# Fitting a nanobody to a DUF4189 protein

The target is a DUF4189 domain-containing protein from cyanobacteria (Cyanophyceae). The site considered here spans several strands, neighbouring loops and part of a helix.

Target sequence: MLRPHWFWLLLPTVLWSLPAQAQESFGAIALGKNSSRFGYSYDWKNSSQATQRALRECGSPDCQVVLTFNNGCGAVAESANRTGVGTGKTRNLAEQAALKLCNEPGCKVTVWACNSR

Starting nanobody: QVQLVESGGGLVQPGGSLRLSCAASGSTYSVNSRGWYRQAPGKQRELVAHISYAGRTIYADSVKGRFTISRDNAKNTVYLQMNSLKPEDTAVYYCNEESRRSGGGGGGGGGVYDSWGQGTQVTVSS

Modelled complex:
């Protein structure tokens, strides 16, 4: 008759290699609704901080955030009648996206900002 | 750095018209906006009209439909066409340039680099 042996199985320590947490960088762009005031921010830990910084730099009660972005760049293009926003991994890509959304003759990039990543 | 020179002010009868001009010289930022402000005696300076680099315009309610701001970027000049002038339009008119700040450090930038002209007197009186 075999007696049941309680083997305390040494559970292999599962080395949980937590994935390296990629540090996201956040930015924002704010424009004055009734003025030409503007603000931008980059390299913030979260979108709320980026937004607050962009509004503070814009510095007017009529300021509104028009774009938030993470990693890479953001841009705003404007004409007399239209506003376009865009993001991209590079300044050029963000600017081209903003111009495409603005989508009329006379659209020009008026604000851009890039995170360090 | 930027120098702004206004011209075109003067004395005009009620219902008349004037065209103000503001020429910029010196180091002008490539992305800028221009404005006209006015200050009557004993009052605070107020915005009259504003135009972005891209041509978007904003007007004070008191001048909408009577005043038109425009710009000629090739000449670095902004204009204010003032029609149907009223005695309450009497003021010194100042040209303004708002330029984007380059570099801000610390994760952001923006706000105002303001340049102002010397002003031109507009008087609306019979």
């Amino acid at each position: 008759m075999l007696r049941p042996h309680w083997f305390w199985l040494l559970l292999p320590t599962v080395l949980w290699s937590l994935p390296a947490q990629a540090q996201e960088s956040f930015g924002a762009i704010a424009l004055g609704k009734n003025s030409s005031r503007f603000g931008y921010s980059y390299d913030w830990k979260n979108s709320s901080q980026a937004t607050q910084r962009a509004l503070r730099e814009c510095g007017s009660p009529d300021c509104q955030v028009v774009l938030t972005f993470n990693n890479g760049c953001g841009a705003v293009a404007e004409s007399a009648n239209r506003t376009g926003v865009g993001t991209g991994k590079t300044r050029n890509l963000a600017e081209q996206a903003a111009l495409k959304l603005c989508n009329e003759p006379g659209c020009k990039v008026t604000v851009w900002a890039c995170n360090s990543r | 750095q930027v120098q702004l020179v206004e011209s075109g002010g003067g004395l005009v009868q009620p219902g008349g018209s004037l065209r103000l001009s503001c020429a910029a010289s010196g180091s002008t930022y490539s992305v800028n906006s221009r404005g006209w402000y006015r200050q009557a005696p004993g009052k605070q300076r107020e915005l009259v009209a504003h135009i972005s680099y891209a041509g978007r315009t904003i007007y004070a309610d008191s001048v909408k439909g009577r005043f038109t701001i425009s710009r000629d970027n090739a000449k670095n000049t902004v204009y204010l066409q003032m029609n149907s002038l009223k005695p309450e339009d009497t003021a010194v008119y100042y040209c303004n340039e708002e330029s984007r700040r380059s570099g801000g450090g610390g994760g952001g930038g923006g706000g105002v680099y303001d340049s102002w002209g010397q002003g031109t007197q507009v008087t609306v009186s019979s």

Residues are numbered sequentially along each chain, without an antibody numbering scheme. Each step mutates the nanobody and is compared with the baseline, the best design so far. All structures and binding effects here are computed predictions, not experimental measurements.

## CDR3 and its neighbouring loops

Problem 1. The starting nanobody cannot be placed reliably on the target, so its CDR3 residues Arg100 and Gly109 have no known partners. What does Arg100Gly/Gly109Ile do to affinity?

Solution. It lowers predicted affinity, and the baseline stays. The variant cannot be placed either, so contacts offer no explanation.

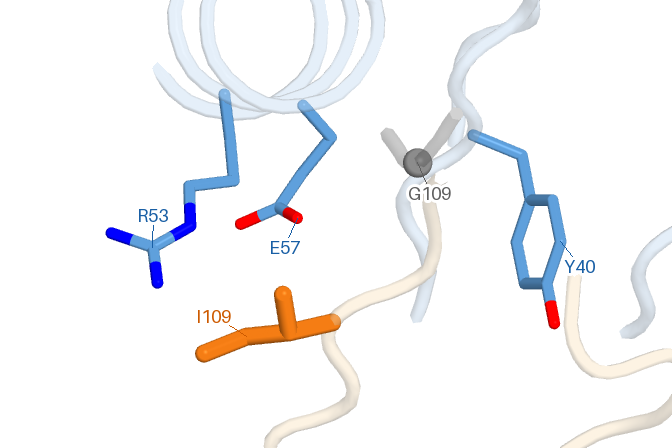
Gly109Ile near target Tyr40, Arg53 and Glu57, with the designs superimposed, the old residue gray, the new one orange and target residues blue. In every panel, a dashed line is a polar contact in that particular model; only those that persist from model to model count as bonds in the text.

Problem 2. Ser33 in CDR1 and Ser99 in CDR3 likewise have no established contacts. Does the Ser33Gly/Ser99Arg variant bind more tightly than the baseline?

Solution. Yes, it is predicted to bind more tightly and becomes the baseline. A credible pose emerges, although Gly33 only grazes target Ser36 and Arg99 has no lasting target contact. The benefit may come through loop shape, and neither mutation can be credited alone.

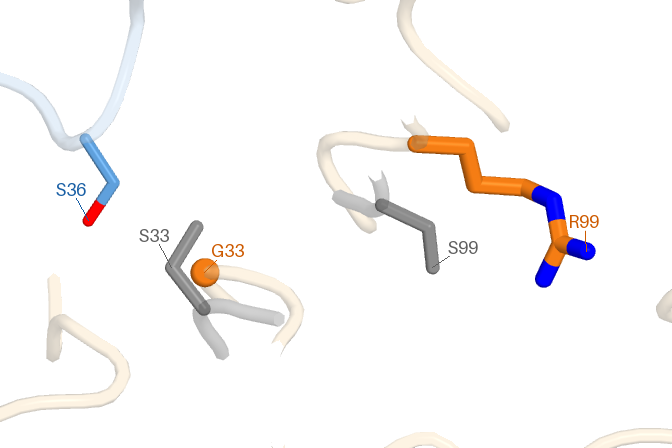
Ser33Gly/Ser99Arg, shown with target Ser36.

Problem 3. The backbone of CDR3 Gly104 hydrogen-bonds to target Arg53. Is it true that Gly104Tyr would leave binding unaffected?

Solution. No, predicted binding drops, so glycine stays. The variant has no dependable pose. A bulky ring in this glycine-rich stretch may restrict the shapes the loop needs to meet the target.

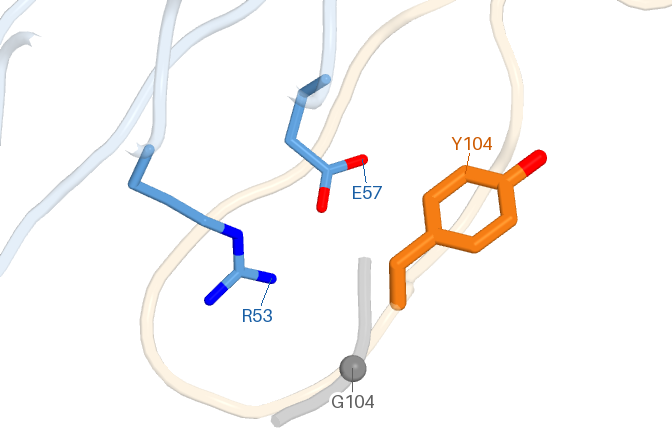
Gly104Tyr, shown with target Arg53 and Glu57.

Problem 4. CDR3 Asp114 forms a salt bridge with target Arg37. Is binding preserved in the Asp114Arg variant?

Solution. No, modelled binding is reduced, and aspartate is retained. The placement becomes uncertain, plausibly because reversing the charge turns attraction to target Arg37 into repulsion.

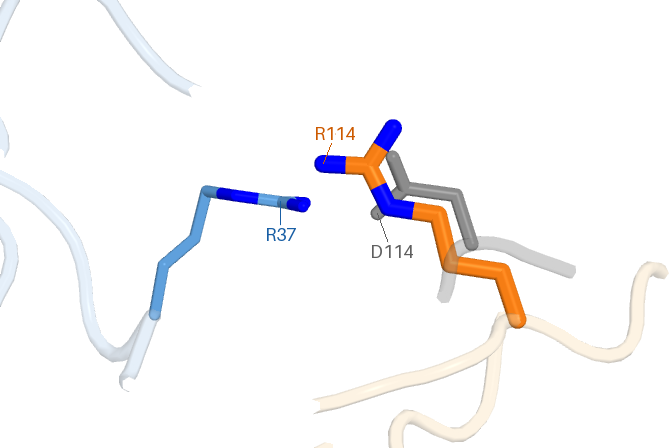
Asp114Arg, shown with target Arg37.

Problem 5. Gly33 in CDR1 brushes target Ser36, while Gly55 in CDR2 just reaches target Ala80. What happens to binding if we go with Gly33Asp/Gly55Ala?

Solution. Predicted binding gets much weaker, so both glycines remain. No reliable pose survives. Either position may lack room for a side chain or need glycine's backbone freedom, but this step cannot separate the two mutations.

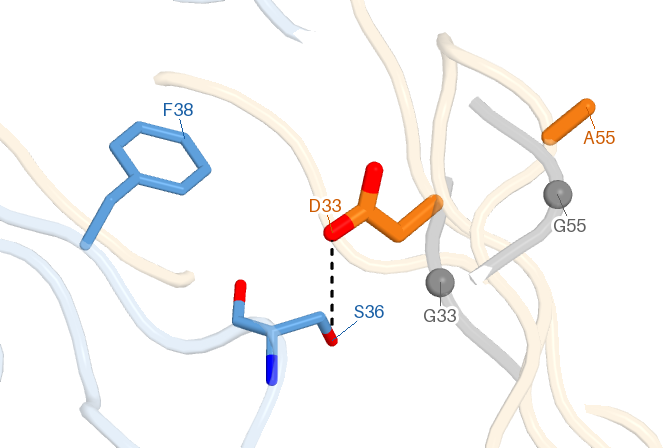
Gly33Asp/Gly55Ala, shown with target Ser36 and Phe38.

## CDR3 beside the target helix

Problem 6. Binder Arg101 makes a salt bridge with Glu57 on the target helix. Is this binder improved by Arg101Lys?

Solution. It appears so: predicted binding improves, and the mutation joins the baseline. Lys101 keeps the positive charge and the same salt bridge, so the contacts do not explain why lysine is preferred.

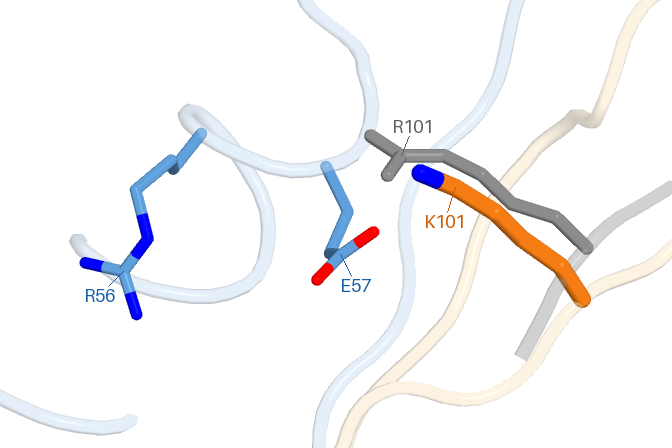
Arg101Lys, shown with the target's Arg56 and Glu57.

Problem 7. Next along CDR3, Ser102 makes glancing contact with target Tyr40. What does Ser102Gly do to affinity?

Solution. It raises predicted affinity greatly and is carried forward. Gly102 itself has no persistent target contact, but the interface rearranges. Binder Arg56 gains a hydrogen bond to the backbone of target Ser35, Glu98 gains a salt bridge with target Arg37, and the Gly105 backbone bonds to target Arg53.

In exchange, Lys101 loses its bridge to target Glu57, while Gly107 and Gly108 lose backbone hydrogen bonds to target Arg53 and Tyr42, respectively. The added flexibility probably lets the binder settle into a better overall fit.

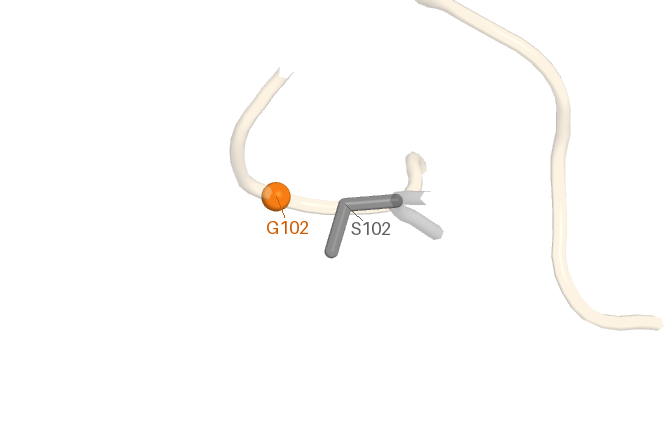
Ser102Gly, with the two designs superimposed.

## CDR2 at the target loops, CDR3 along the strand

Problem 8. CDR2 Arg56 hydrogen-bonds to the backbone of target Ser35, pairs with the charge of target Glu78 and rests on target Ala80. CDR3 Gly111 makes backbone-to-backbone hydrogen bonds with target Phe38 and Glu57. Does the Arg56Met/Gly111Tyr variant bind more tightly than the baseline?

Solution. No, it is predicted to bind far less tightly and is set aside. The pose is different, with Met56 against target Asn34 and the Tyr111 backbone bonded to that of target Thr110. Methionine cannot replace arginine's polar contacts, and tyrosine may crowd CDR3; either could contribute.

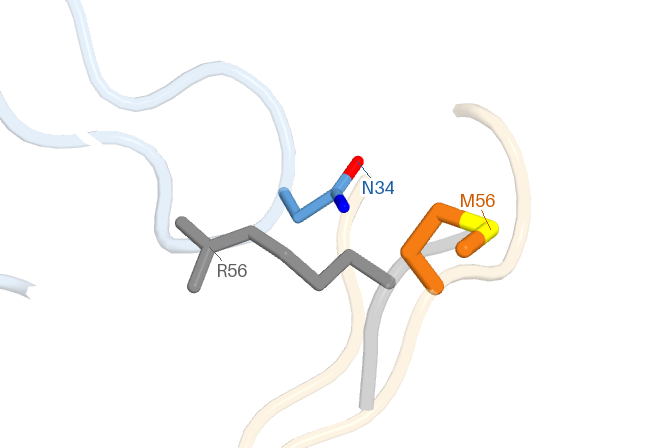
Arg56Met near target Asn34, with the designs overlaid.

Problem 9. CDR2 Ala54 sits against target Glu78 and shares a backbone hydrogen bond with target Ala80. Is it true that Ala54Asn would leave binding unaffected?

Solution. No, computed binding drops sharply, and alanine stays. The variant cannot be positioned with confidence. Where two backbones approach this closely, a methyl group probably fits better than a larger, polar amide.

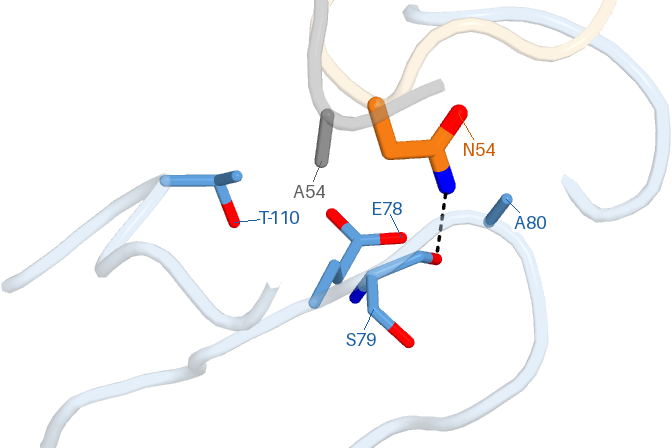
Ala54Asn, shown with target Glu78, Ser79, Ala80 and Thr110.

Problem 10. CDR2 Gly55 grazes target Ala80. CDR3 Glu98 hydrogen-bonds to the backbone of target Ser36 and lies against target Arg37, forming a salt bridge. Is binding preserved in the Gly55Leu/Glu98Tyr variant?

Solution. No, predicted binding is greatly reduced, and the baseline stands. Leu55 still only skims target Ala80, while Tyr98 leans on target Ser36 and Arg37 without glutamate's polar bonds. Binder His50 loses its packing against target Ser35 and its bond to the backbone of target Ser36. Binder Arg56 trades its hydrogen bond to target Ser35 for bonds to target Ser79, Arg82 and Thr83. The lost salt bridge is a likely cost, though leucine may also disturb CDR2.

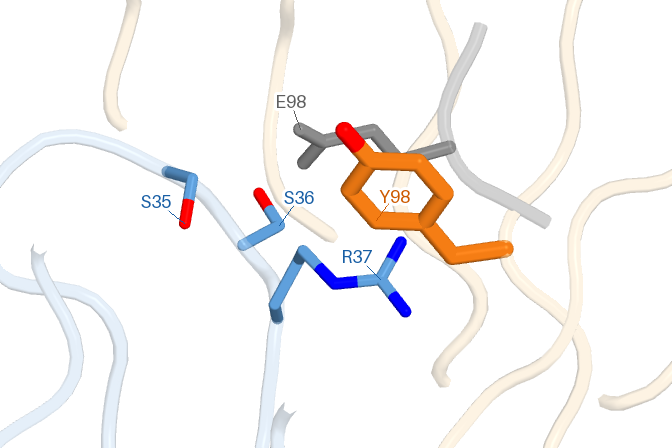
Glu98Tyr, shown with target Ser35, Ser36 and Arg37.

Problem 11. CDR3 Gly109 pairs backbone to backbone with Tyr40 on a target strand. What happens to binding if we go with Gly109Arg?

Solution. Modelled binding gets much weaker, so glycine is kept. The pose shifts, and Arg109 merely brushes target Trp112. Binder His50 and Ile58 lose contacts with the target loop from Asn34 to Ser36. Binder Ser52 now rests on target Ser36, and binder Tyr53 and Arg56 bond to the backbones of target Gly106 and Gly32, respectively. These gains seem not to compensate for a long side chain that probably prevents close strand pairing.

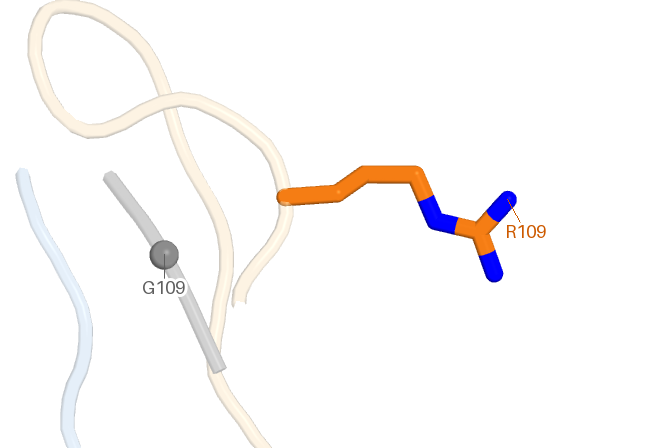
Gly109Arg, with the two designs superimposed.

Problem 12. In the baseline, CDR2 Gly55 has only light contact with target Ala80. Is this binder improved by Gly55Ile?

Solution. It appears not; predicted binding worsens greatly, and the mutation is dropped. No trustworthy pose remains. Here position 55 changes alone, and the result agrees with the paired alanine and leucine mutations. Glycine may allow a CDR2 turn that other residues strain.

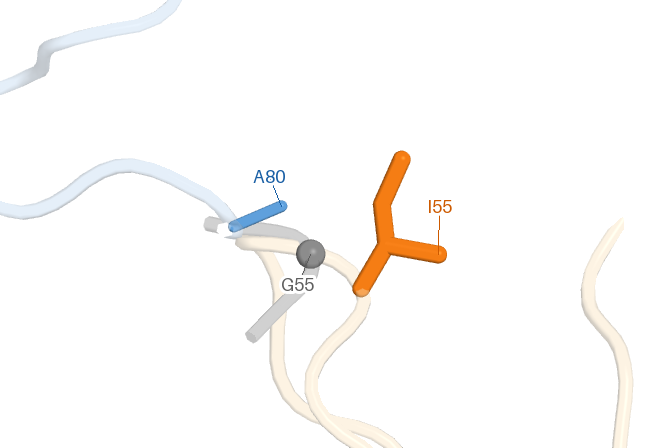
Gly55Ile, shown with target Ala80.

Problem 13. CDR2 Ile58 rests against target Asn34, and CDR3 Gly109 bonds to the backbone of target Tyr40. What does Ile58Thr/Gly109Arg do to affinity?

Solution. It lowers expected affinity substantially, leaving the baseline unchanged. In a different pose, Thr58 hydrogen-bonds to the backbone and side chain of target Ser36, and Arg109 just reaches target Tyr42. Gly109Arg is damaging alone and could account for the loss, so threonine's own effect is unknown.

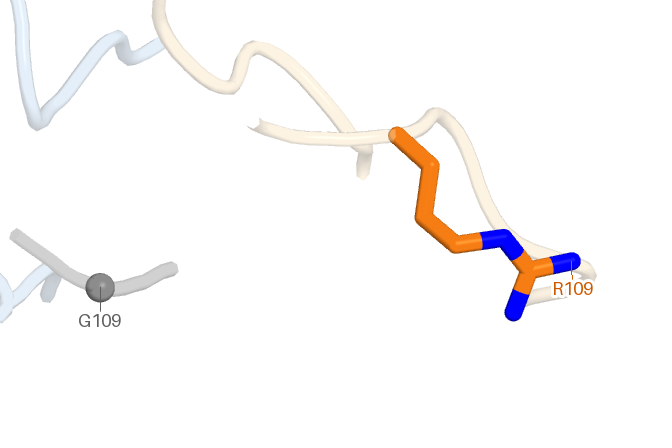
Gly109Arg in the Ile58Thr/Gly109Arg variant, with the designs overlaid.

## The glycine stretch and the charged contacts

Problem 14. In the current baseline, CDR3 Gly104 lightly touches target Tyr40 and Tyr42. Does the Gly104Asp variant bind more tightly?

Solution. No, it is predicted to bind far less tightly and is not kept. Its placement is unreliable. Since both aromatic tyrosine and charged aspartate fare poorly here, the likely common cause is the loss of glycine's small size or flexibility.

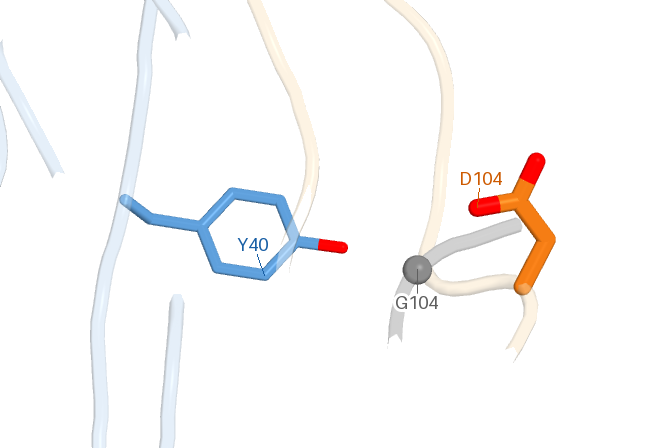
Gly104Asp near target Tyr40, with the designs superimposed.

Problem 15. Binder Arg56 forms a salt bridge with target Glu78 and also contacts target Ser35 and Ala80. Binder Glu98 pairs with target Arg37 and bonds to the backbone of target Ser36. Is it true that Arg56Asn/Glu98Arg would leave binding unaffected?

Solution. No, predicted binding falls steeply, and the baseline stays. There is no dependable pose to inspect. Asparagine removes one complementary charge and arginine reverses the other, which probably breaks both salt bridges, but their shares of the loss cannot be separated.

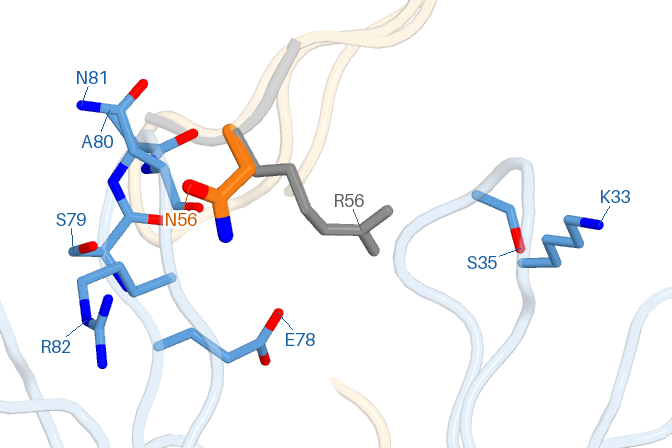
Arg56Asn among target residues including Ser35, Glu78 and Ala80, with the designs overlaid.

## What the target wants from a binder

The best design comes from step 7 and carries Ser33Gly/Ser99Arg/Arg101Lys/Ser102Gly. It is predicted to bind far better than the start, with moderate confidence in the modelled interface.

Final nanobody: QVQLVESGGGLVQPGGSLRLSCAASGSTYSVNGRGWYRQAPGKQRELVAHISYAGRTIYADSVKGRFTISRDNAKNTVYLQMNSLKPEDTAVYYCNEERRKGGGGGGGGGGVYDSWGQGTQVTVSS

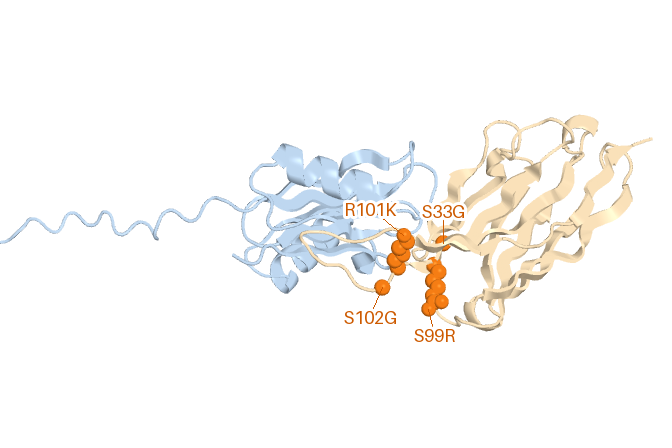
The whole final complex, with the target pale blue, the binder pale orange and side chains that differ from the start as orange spheres.

The predictions favor a glycine-rich CDR3 that binds through its backbone. Gly107, Gly109 and Gly111 pair with target Tyr42, Tyr40 and Phe38, respectively, while Gly105, Gly106 and Gly108 bond to target Arg53. On either side of this stretch, binder Arg100 and Val112 lie against target Phe38, and acidic side chains at binder positions 98 and 114 complement target Arg37.

In CDR2, the predictions favor small Ala54 and Gly55 beside target Ala80, with a positive Arg56 facing target Glu78. Binder His50 supplies hydrogen bonds to target Ser36, Tyr53 rests on target Lys108, and Ile58 meets target Asn34, although none of these three is tested alone.

The models argue against removing or reversing the paired charges, enlarging Ala54, or adding side chains at binder positions 55, 104 and 109. They favor glycine even at positions 55, 102 and 104, which hardly meet the target, probably because it lets neighbouring residues reach their partners.